Engineer: Which surface does this 69-residue minibinder cover on its target, a heavy-metal-associated domain-containing protein?

The target sequence: MNKLIVLAALSLSTLAAHAEYNQVNMTVFGMDCAPCAHAIHVSMKGIQGVNKVDVDLNSGLVSIQLAVGNGAGMQQFNQAVEKNGFTHKDAKIVAKGKITGTADAPVFEVAGTNDRYSLSGSGTNVSSLLGKTVSITGTLPQAPKGKVPDTLKYDSISEAK

The starting binder: SLEEVERLIKELIEYLEENGESRSAIRLAEALLRRLRNGEADEEMYDILIYPADPYSGLGDPVREAIAQ

Here is the predicted structure of the unmutated complex.
Amino acid sequence: MNKLIVLAALSLSTLAAHAEYNQVNMTVFGMDCAPCAHAIHVSMKGIQGVNKVDVDLNSGLVSIQLAVGNGAGMQQFNQAVEKNGFTHKDAKIVAKGKITGTADAPVFEVAGTNDRYSLSGSGTNVSSLLGKTVSITGTLPQAPKGKVPDTLKYDSISEAK
Amino acid sequence: SLEEVERLIKELIEYLEENGESRSAIRLAEALLRRLRNGEADEEMYDILIYPADPYSGLGDPVREAIAQ
């Protein structure tokens, strides 16, 4: 039936190339050797849209700077850590996206990705931002292996233009 | 061959254990072995292995050969 073909075509067009993670700072446990830092650097740099990677063995901090319009999702960064035998912890992000959901259950959708986060935080009235594009700085808690977190604790959120 | 690369990584793990190398280096070698067994040998694995730190340095060429299959 013609409807099955249409449904397949629609599923192929669900991704946009306008990802807006600008910065991801991950804490990685289990790195204490130069080959370890090198492996992480290689794997992160291999993700399309990554501009710069810095690995600090003393702190376990991996700093990832991304190009505007990248298509990278959080799962790719987590997988780069996991496939090299290490454990990711919290991640601090700077990202652009859209507030969706409801006033009681707001959701941040990172532009150009399938990443969606239930928002938690205080101070800012998120309901006034529903339907708007925002810039968020916040923390993603550690996710189980093979998963991405489903919540984002924002530190700041503002309408982006 | 993939079998030869697998043998070499197992020897690397044994070497690291016998010489008291960091648990992180062993964990990385074990992760590379898992990726090889899962059919995930690629140019990224080669790039990881060409790092000049002994004892990883001898594995780059075998991995590149296995990828070319």
């Amino acid at each position: 039936m013609n409807k099955l073909i249409v449904l397949a075509a629609l599923s192929l067009s669900t991704l946009a190339a306008h990802a807006e993670y600008n910065q991801v700072n991950m804490t990685v446990f289990g790195m204490d050797c130069a080959p370890c830092a090198h492996a992480i650097h290689v794997s992160m740099k291999g993700i399309q849209g990554v501009n710069k990677v810095d690995v600090d063995l003393n702190s376990g901090l991996v700093s990832i700077q991304l190009a505007v319009g990248n298509g990278a999702g959080m799962q790719q960064f987590n997988q780069a850590v996991e496939k090299n035998g290490f454990t990711h912890k919290d991640a601090k992000i700077v990202a652009k996206g859209k507030i969706t959901g409801t006033a009681d259950a707001p959701v941040f959708e990172v532009a150009g990705t399938n990443d969606r986060y239930s928002l938690s935080g205080s101070g800012t009235n998120v309901s006034s931002l529903l339907g708007k594009t925002v810039s968020i700085t916040g923390t993603l808690p550690q996710a189980p292996k093979g998963k991405v977190p489903d919540t984002l604790k924002y530190d700041s959120i503002s309408e982006a233009k | 061959s993939l079998e030869e690369v697998e043998r070499l990584i197992k020897e690397l793990i044994e070497y690291l254990e016998e010489n008291g190398e960091s648990r992180s280096a062993i964990r990385l070698a074990e992760a590379l072995l898992r990726r090889l067994r899962n059919g995930e040998a690629d140019e990224e694995m080669y790039d990881i292995l060409i790092y000049p730190a002994d004892p990883y340095s001898g594995l780059g060429d075998p991995v590149r050969e296995a990828i070319a299959q």

Analyst: It covers the target's loop around Gly30, Asp32 and Cys33, the helix from Ala34 to Ser43, and a neighboring stretch from Lys83 to Phe86. Binder residues Leu28, Ile48, Tyr51 and Tyr56 lie against the largely nonpolar face of that helix, with polar contacts on either side. All structures and outcomes here are computed rather than measured, and each change in binding expresses how a structure prediction model rates that variant's interface.

Engineer: Call the best design so far the template, and compare each step with it. What comes of Ala31→Thr, Tyr51→Phe and Pro55→Tyr?

Analyst: The calculation strongly favors them, and all three enter the template. Pro55 has no steady target contact, whereas Tyr55 rests on the target's Ala34 and Pro35. Phe51 keeps the tyrosine's contacts with target Ala34 and His38 and adds Pro35, which binder Pro52 now meets too. Thr31, like alanine, touches target Asn84. Fuller coverage of a nonpolar patch plausibly outweighs a few contacts lost elsewhere, though no single replacement can take the credit.

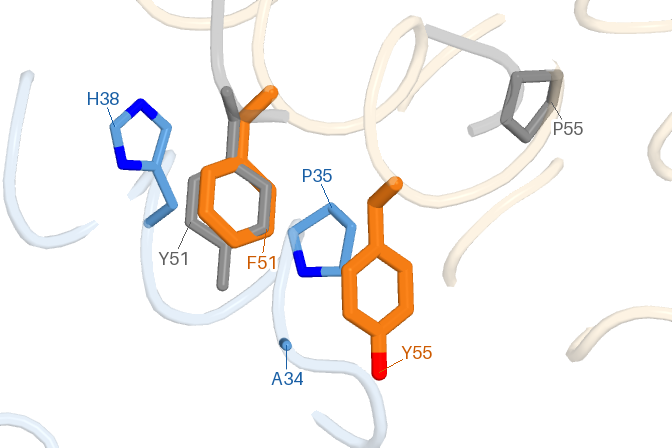
Tyr51→Phe and Pro55→Tyr, with old side chains in gray, new ones in orange, and target Ala34, Pro35 and His38 in blue. Here and below, any dashes link polar atoms that lie close in one sampled model; some don't hold up in repeat predictions, and the text doesn't count them.

Engineer: What about Ile50→Thr?

Analyst: The prediction is essentially unchanged, so the template stays. Neither side chain holds a steady contact with the target, which probably explains why a smaller, more polar residue is tolerated.

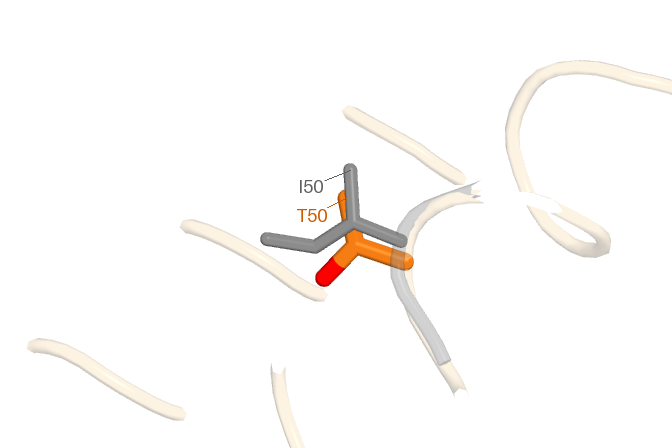
Ile50→Thr, with no target residue close enough to draw.

Engineer: How do Glu44→Ser and Phe51→Gln fare together?

Analyst: They are strongly disfavored. Glu44 forms a salt bridge with target Lys83 and a hydrogen bond with Ser43, and the short, neutral serine loses both. Gln51 hydrogen-bonds to target His38 but gives up Ala34 and Pro35, and binder Leu28 also leaves Pro35. Lost charge pairing, lost nonpolar packing or both could be responsible.

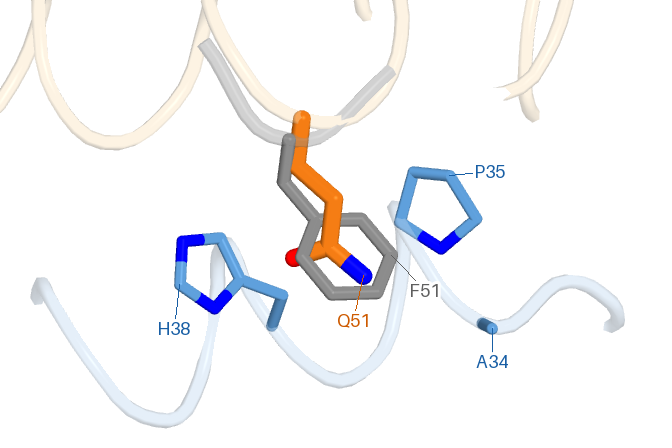
Phe51→Gln beside target Ala34, Pro35 and His38.

Engineer: And Pro52→Met?

Analyst: This one is favored and joins the template. Both residues touch target Pro35. Nearby, binder Glu44 picks up target Val42 as Ile48 loses it, and Phe51 leaves target Ala34. These exchanges don't clearly explain the gain. Methionine may fit more flexibly against the target, or suit the binder's third helix better, since proline lacks the backbone NH used in helical hydrogen bonds.

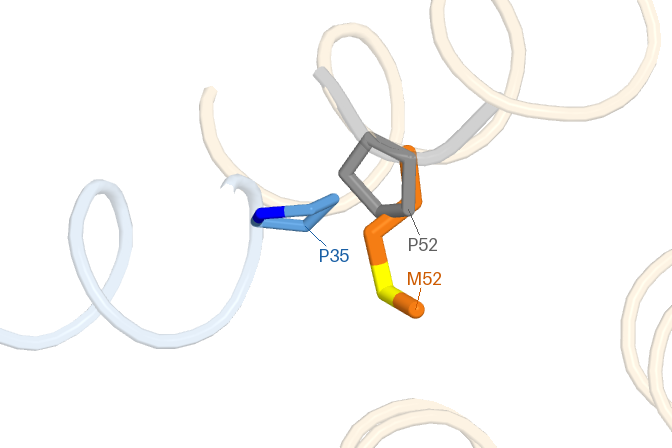
Pro52→Met beside target Pro35.

Engineer: What does Phe51→Ser do?

Analyst: The calculation disfavors it. Serine still touches target His38 but no longer reaches Pro35, and binder Leu28 loses Pro35 as well. Because this replacement comes alone, it suggests that a large ring spanning those target residues is worth keeping.

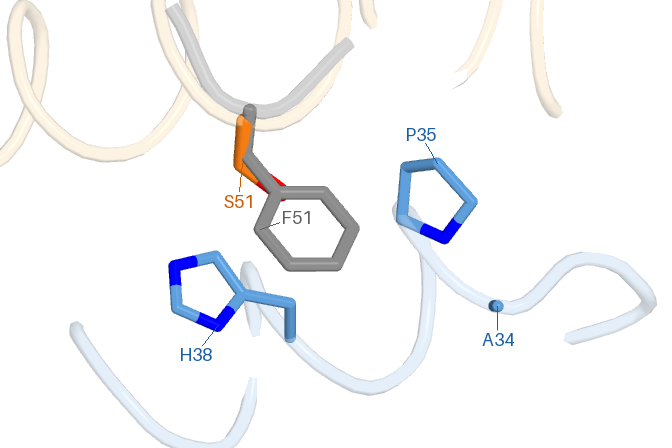
Phe51→Ser with target Ala34, Pro35 and His38.

Engineer: And Phe51→Tyr, at the same position?

Analyst: That comes out about even, and Phe51 stays. Tyrosine lies against target Pro35 and His38 just as phenylalanine does, so the ring appears to matter and the hydroxyl seems to add little.

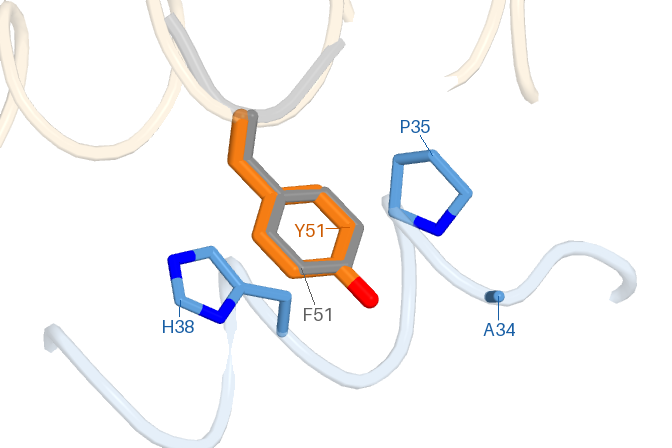
Phe51→Tyr with target Ala34, Pro35 and His38.

Engineer: The next step combines Ser24→Asp, Arg35→Glu and Phe51→Tyr. What happens?

Analyst: The combination is disfavored. Ser24 hydrogen-bonds to target Asp32 and the Gly30 backbone. Aspartate bonds to the Asp32 backbone instead, but puts negative charges side by side. Glu35 removes the binder's positive charge near target Lys83, yet hardly reaches that lysine, and binder Glu44 loses target Ser43. Tyr51 keeps the ring's contacts and is neutral alone, so suspicion falls on the new acidic residues.

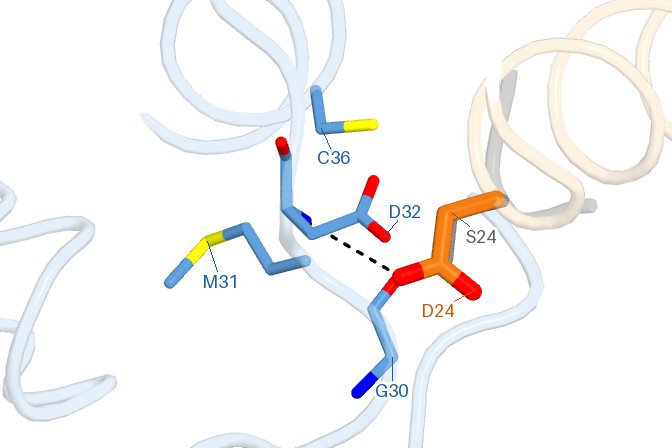
Ser24→Asp among target Gly30, Met31, Asp32 and Cys36.

Engineer: What about Leu28→Asn with Tyr56→Trp?

Analyst: The pair is neither favored nor disfavored, so it isn't kept. Asn28 trades leucine's packing against target Pro35, Ala39 and Asn84 for a hydrogen bond to the Asn84 backbone and contact with Phe86. Trp56 keeps target Pro35 and adds Cys33, while binder Met52 loses Pro35 and Ser24 loses its bond to Asp32. Gains and losses may cancel.

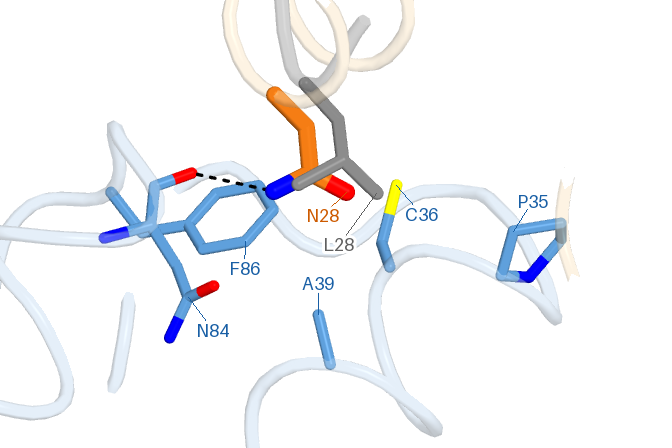
Leu28→Asn among target Pro35, Cys36, Ala39, Asn84 and Phe86.

Engineer: And Leu28→Phe by itself?

Analyst: It makes no appreciable difference, and leucine remains. The ring retains target Ala39 and Asn84, loses Pro35, and reaches Cys36 and Phe86. There seems to be room for a larger side chain, but touching more residues doesn't guarantee better predicted binding.

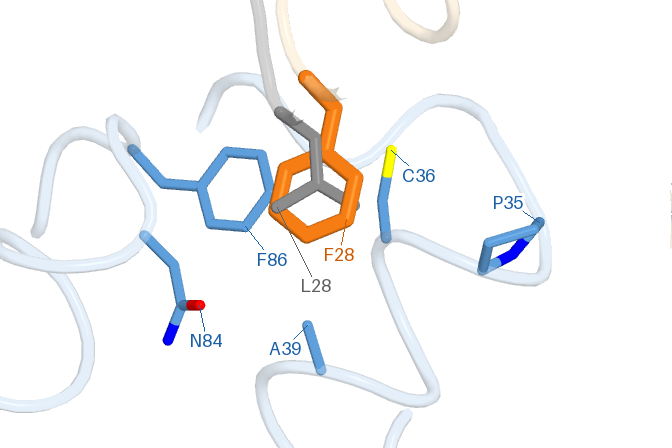
Leu28→Phe among target Pro35, Cys36, Ala39, Asn84 and Phe86.

Engineer: How do Ser24→Gln and Phe51→Tyr compare?

Analyst: They finish level with the template, which stands. Gln24 rests against target Gly30 and Asp32 without serine's hydrogen bonds, and Tyr51 preserves the ring's contacts. Those bonds therefore look dispensable, which hints that the earlier step with Asp24 suffers from its altered charges.

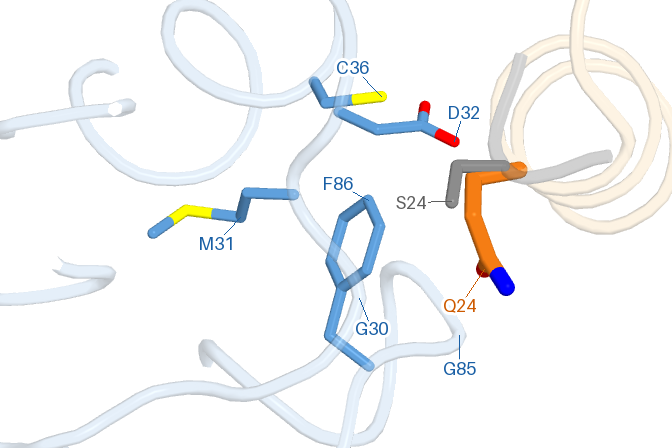
Ser24→Gln near target Gly30, Asp32 and their neighbors.

Engineer: What follows from Ser1→Gly and Arg34→Glu?

Analyst: The calculation favors the pair, and both are carried forward. Neither position has a steady target contact before or after. However, binder Arg35 now lies against target Lys83 and hydrogen-bonds to its backbone and to Asn84. Reversing the charge next door might help position that arginine, but any effect appears indirect, and neither replacement is tested alone.

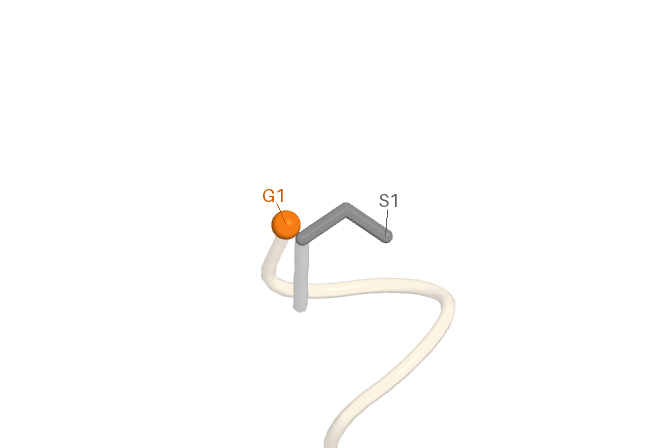
Ser1→Gly, with no target residue near enough to draw.

Engineer: What about Leu2→Asp, Glu17→Lys and Glu44→Asp?

Analyst: They are heavily disfavored. The model cannot place this variant on the target with confidence, so its contacts are unknown. In the template, only Glu44 of the three engages the target, at Val42, Ser43 and Lys83. Shortening it could break those contacts, while the other replacements could disturb the binder's first helix.

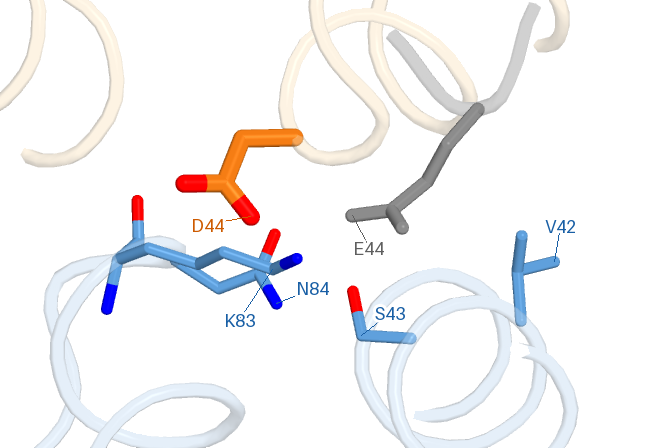
Glu44→Asp, with the variant laid onto the template's pose, near target Val42, Ser43, Lys83 and Asn84.

Engineer: And Glu44→Asp alongside Arg27→Glu and Phe51→Val?

Analyst: This step is disfavored. Asp44 keeps target Val42 but loses Ser43 and the Lys83 salt bridge, suggesting that the charge needs glutamate's reach. Glu27 gives up arginine's packing and hydrogen bond at target Gly85. Val51 touches only target His38, and binder Leu28 again leaves Pro35. Any of these losses could contribute.

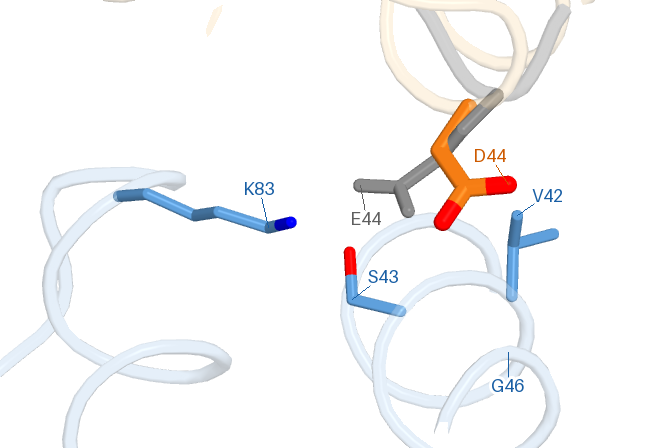
Glu44→Asp near target Val42, Ser43, Gly46 and Lys83.

Engineer: How does Phe51→Tyr fare on the current template?

Analyst: The calculation is again indifferent, and phenylalanine stays. Either ring covers target Pro35 and His38, supporting the idea that they are interchangeable here.

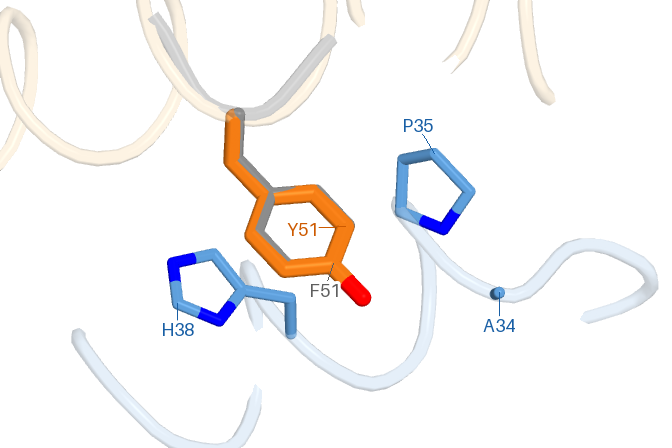
Phe51→Tyr beside target Ala34, Pro35 and His38.

Engineer: What does Tyr56→Phe do?

Analyst: Predicted binding hardly moves, so Tyr56 is retained. Phenylalanine keeps target Pro35 and adds Cys33, while binder Arg35 loses its packing against target Lys83. The hydroxyl seems unnecessary for covering the proline.

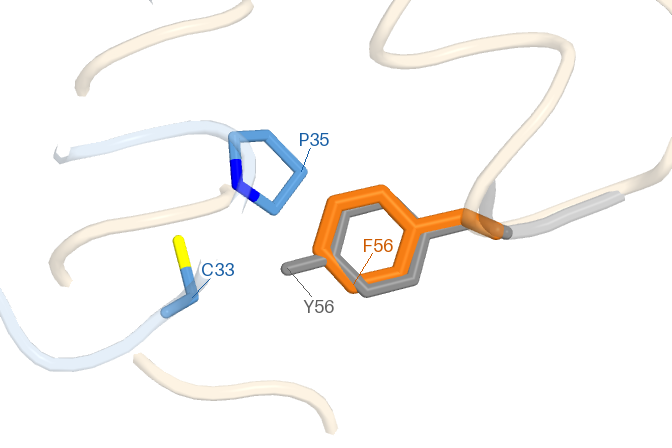
Tyr56→Phe beside target Cys33 and Pro35.

Engineer: And Tyr55→Phe?

Analyst: It is roughly a tie, leaving the template as it is. Both rings sit on target Ala34 and Pro35, whose nonpolar side chains offer a hydroxyl no partner.

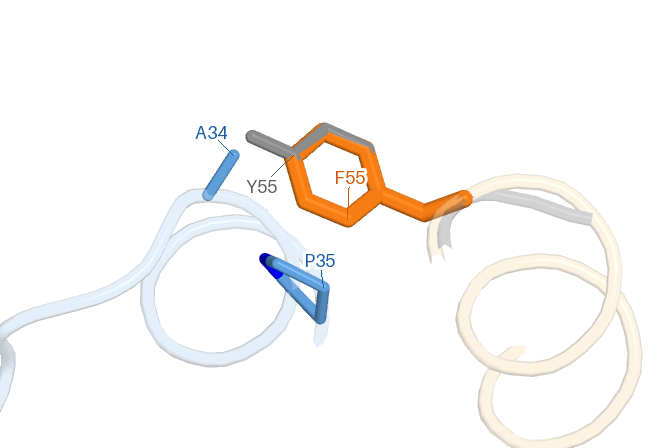
Tyr55→Phe beside target Ala34 and Pro35.

Engineer: What happens with Leu28→Ala and Phe51→Ala?

Analyst: The calculation disfavors them by a wide margin. Ala28 loses target Pro35 and Ala39 and only grazes Asn84 and Phe86, while Ala51 keeps His38 alone. Binder Arg35 also loses its packing and hydrogen bonds at target Lys83 and Asn84. Methyl groups probably leave too much of the central surface uncovered, though each position's share is unknown.

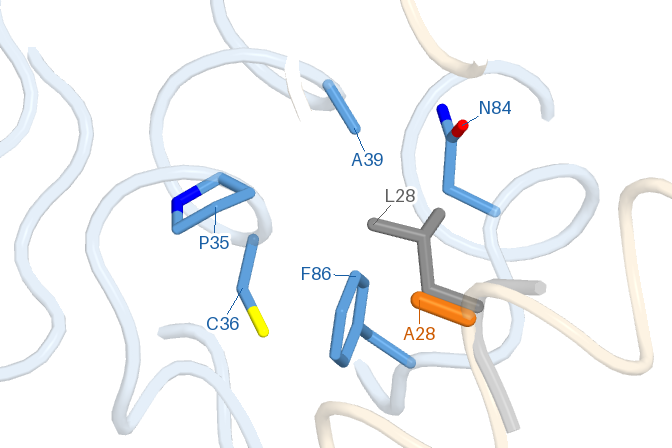
Leu28→Ala among target Pro35, Cys36, Ala39, Asn84 and Phe86.

Engineer: What about Thr31→Asp?

Analyst: It is strongly disfavored. Threonine sits against target Lys83 and Asn84, whereas aspartate only brushes them and Gly85, and binder Leu28 loses Asn84. The nearby lysine might seem to invite an acid, but no salt bridge appears. A likely explanation is that a carboxylate is costly to strip of water and is repelled by backbone oxygens where this target helix ends.

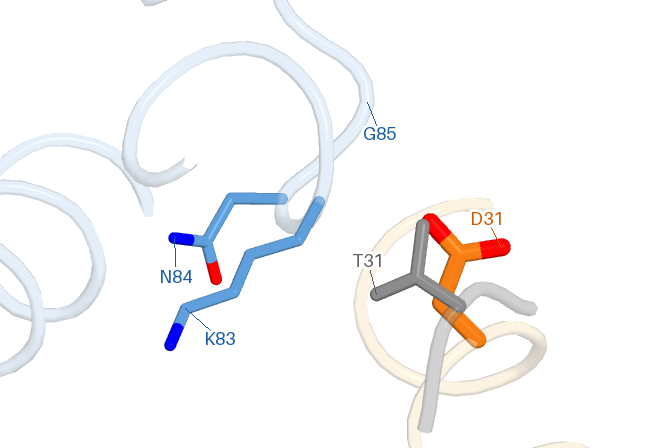
Thr31→Asp near target Lys83, Asn84 and Gly85.

Engineer: Which design comes out best overall?

Analyst: The template carrying Ser1→Gly, Ala31→Thr, Arg34→Glu, Tyr51→Phe, Pro52→Met and Pro55→Tyr. The calculation strongly favors it over the start, and its interface is predicted with confidence.

Its sequence: GLEEVERLIKELIEYLEENGESRSAIRLAETLLERLRNGEADEEMYDILIFMADYYSGLGDPVREAIAQ

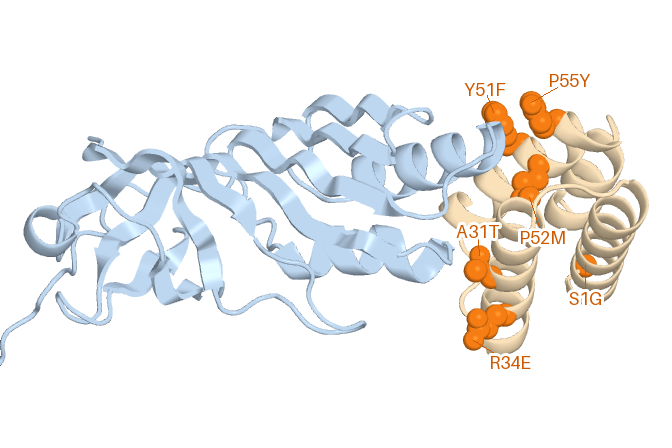
The final complex, with the target pale blue, the binder pale orange, and side chains that differ from the start as orange spheres.

Engineer: So what does this target want from a binder?

Analyst: The predictions favor broad nonpolar coverage around target Pro35. On the binder, that means rings at 51, 55 and 56, where phenylalanine and tyrosine do about equally well, and methionine over proline at 52. Leucine or phenylalanine suits 28, although asparagine is tolerated alongside Trp56.

Around that center, they favor keeping Glu44, long enough to reach target Ser43 and Lys83, and a small, uncharged residue such as threonine at 31. Binder Arg27 and Arg35 supply hydrogen bonds to the target's Lys83 to Gly85 stretch, though neither is varied alone, and position 24 accepts serine or glutamine.

The clearest things to avoid are aspartate at 31 and serine in place of the ring at 51. With less certainty, because the evidence comes from combined replacements, the predictions also disfavor other nonaromatic residues at 51, shorter side chains at 44, alanine at 28, and acidic residues at 24, 27 or 35.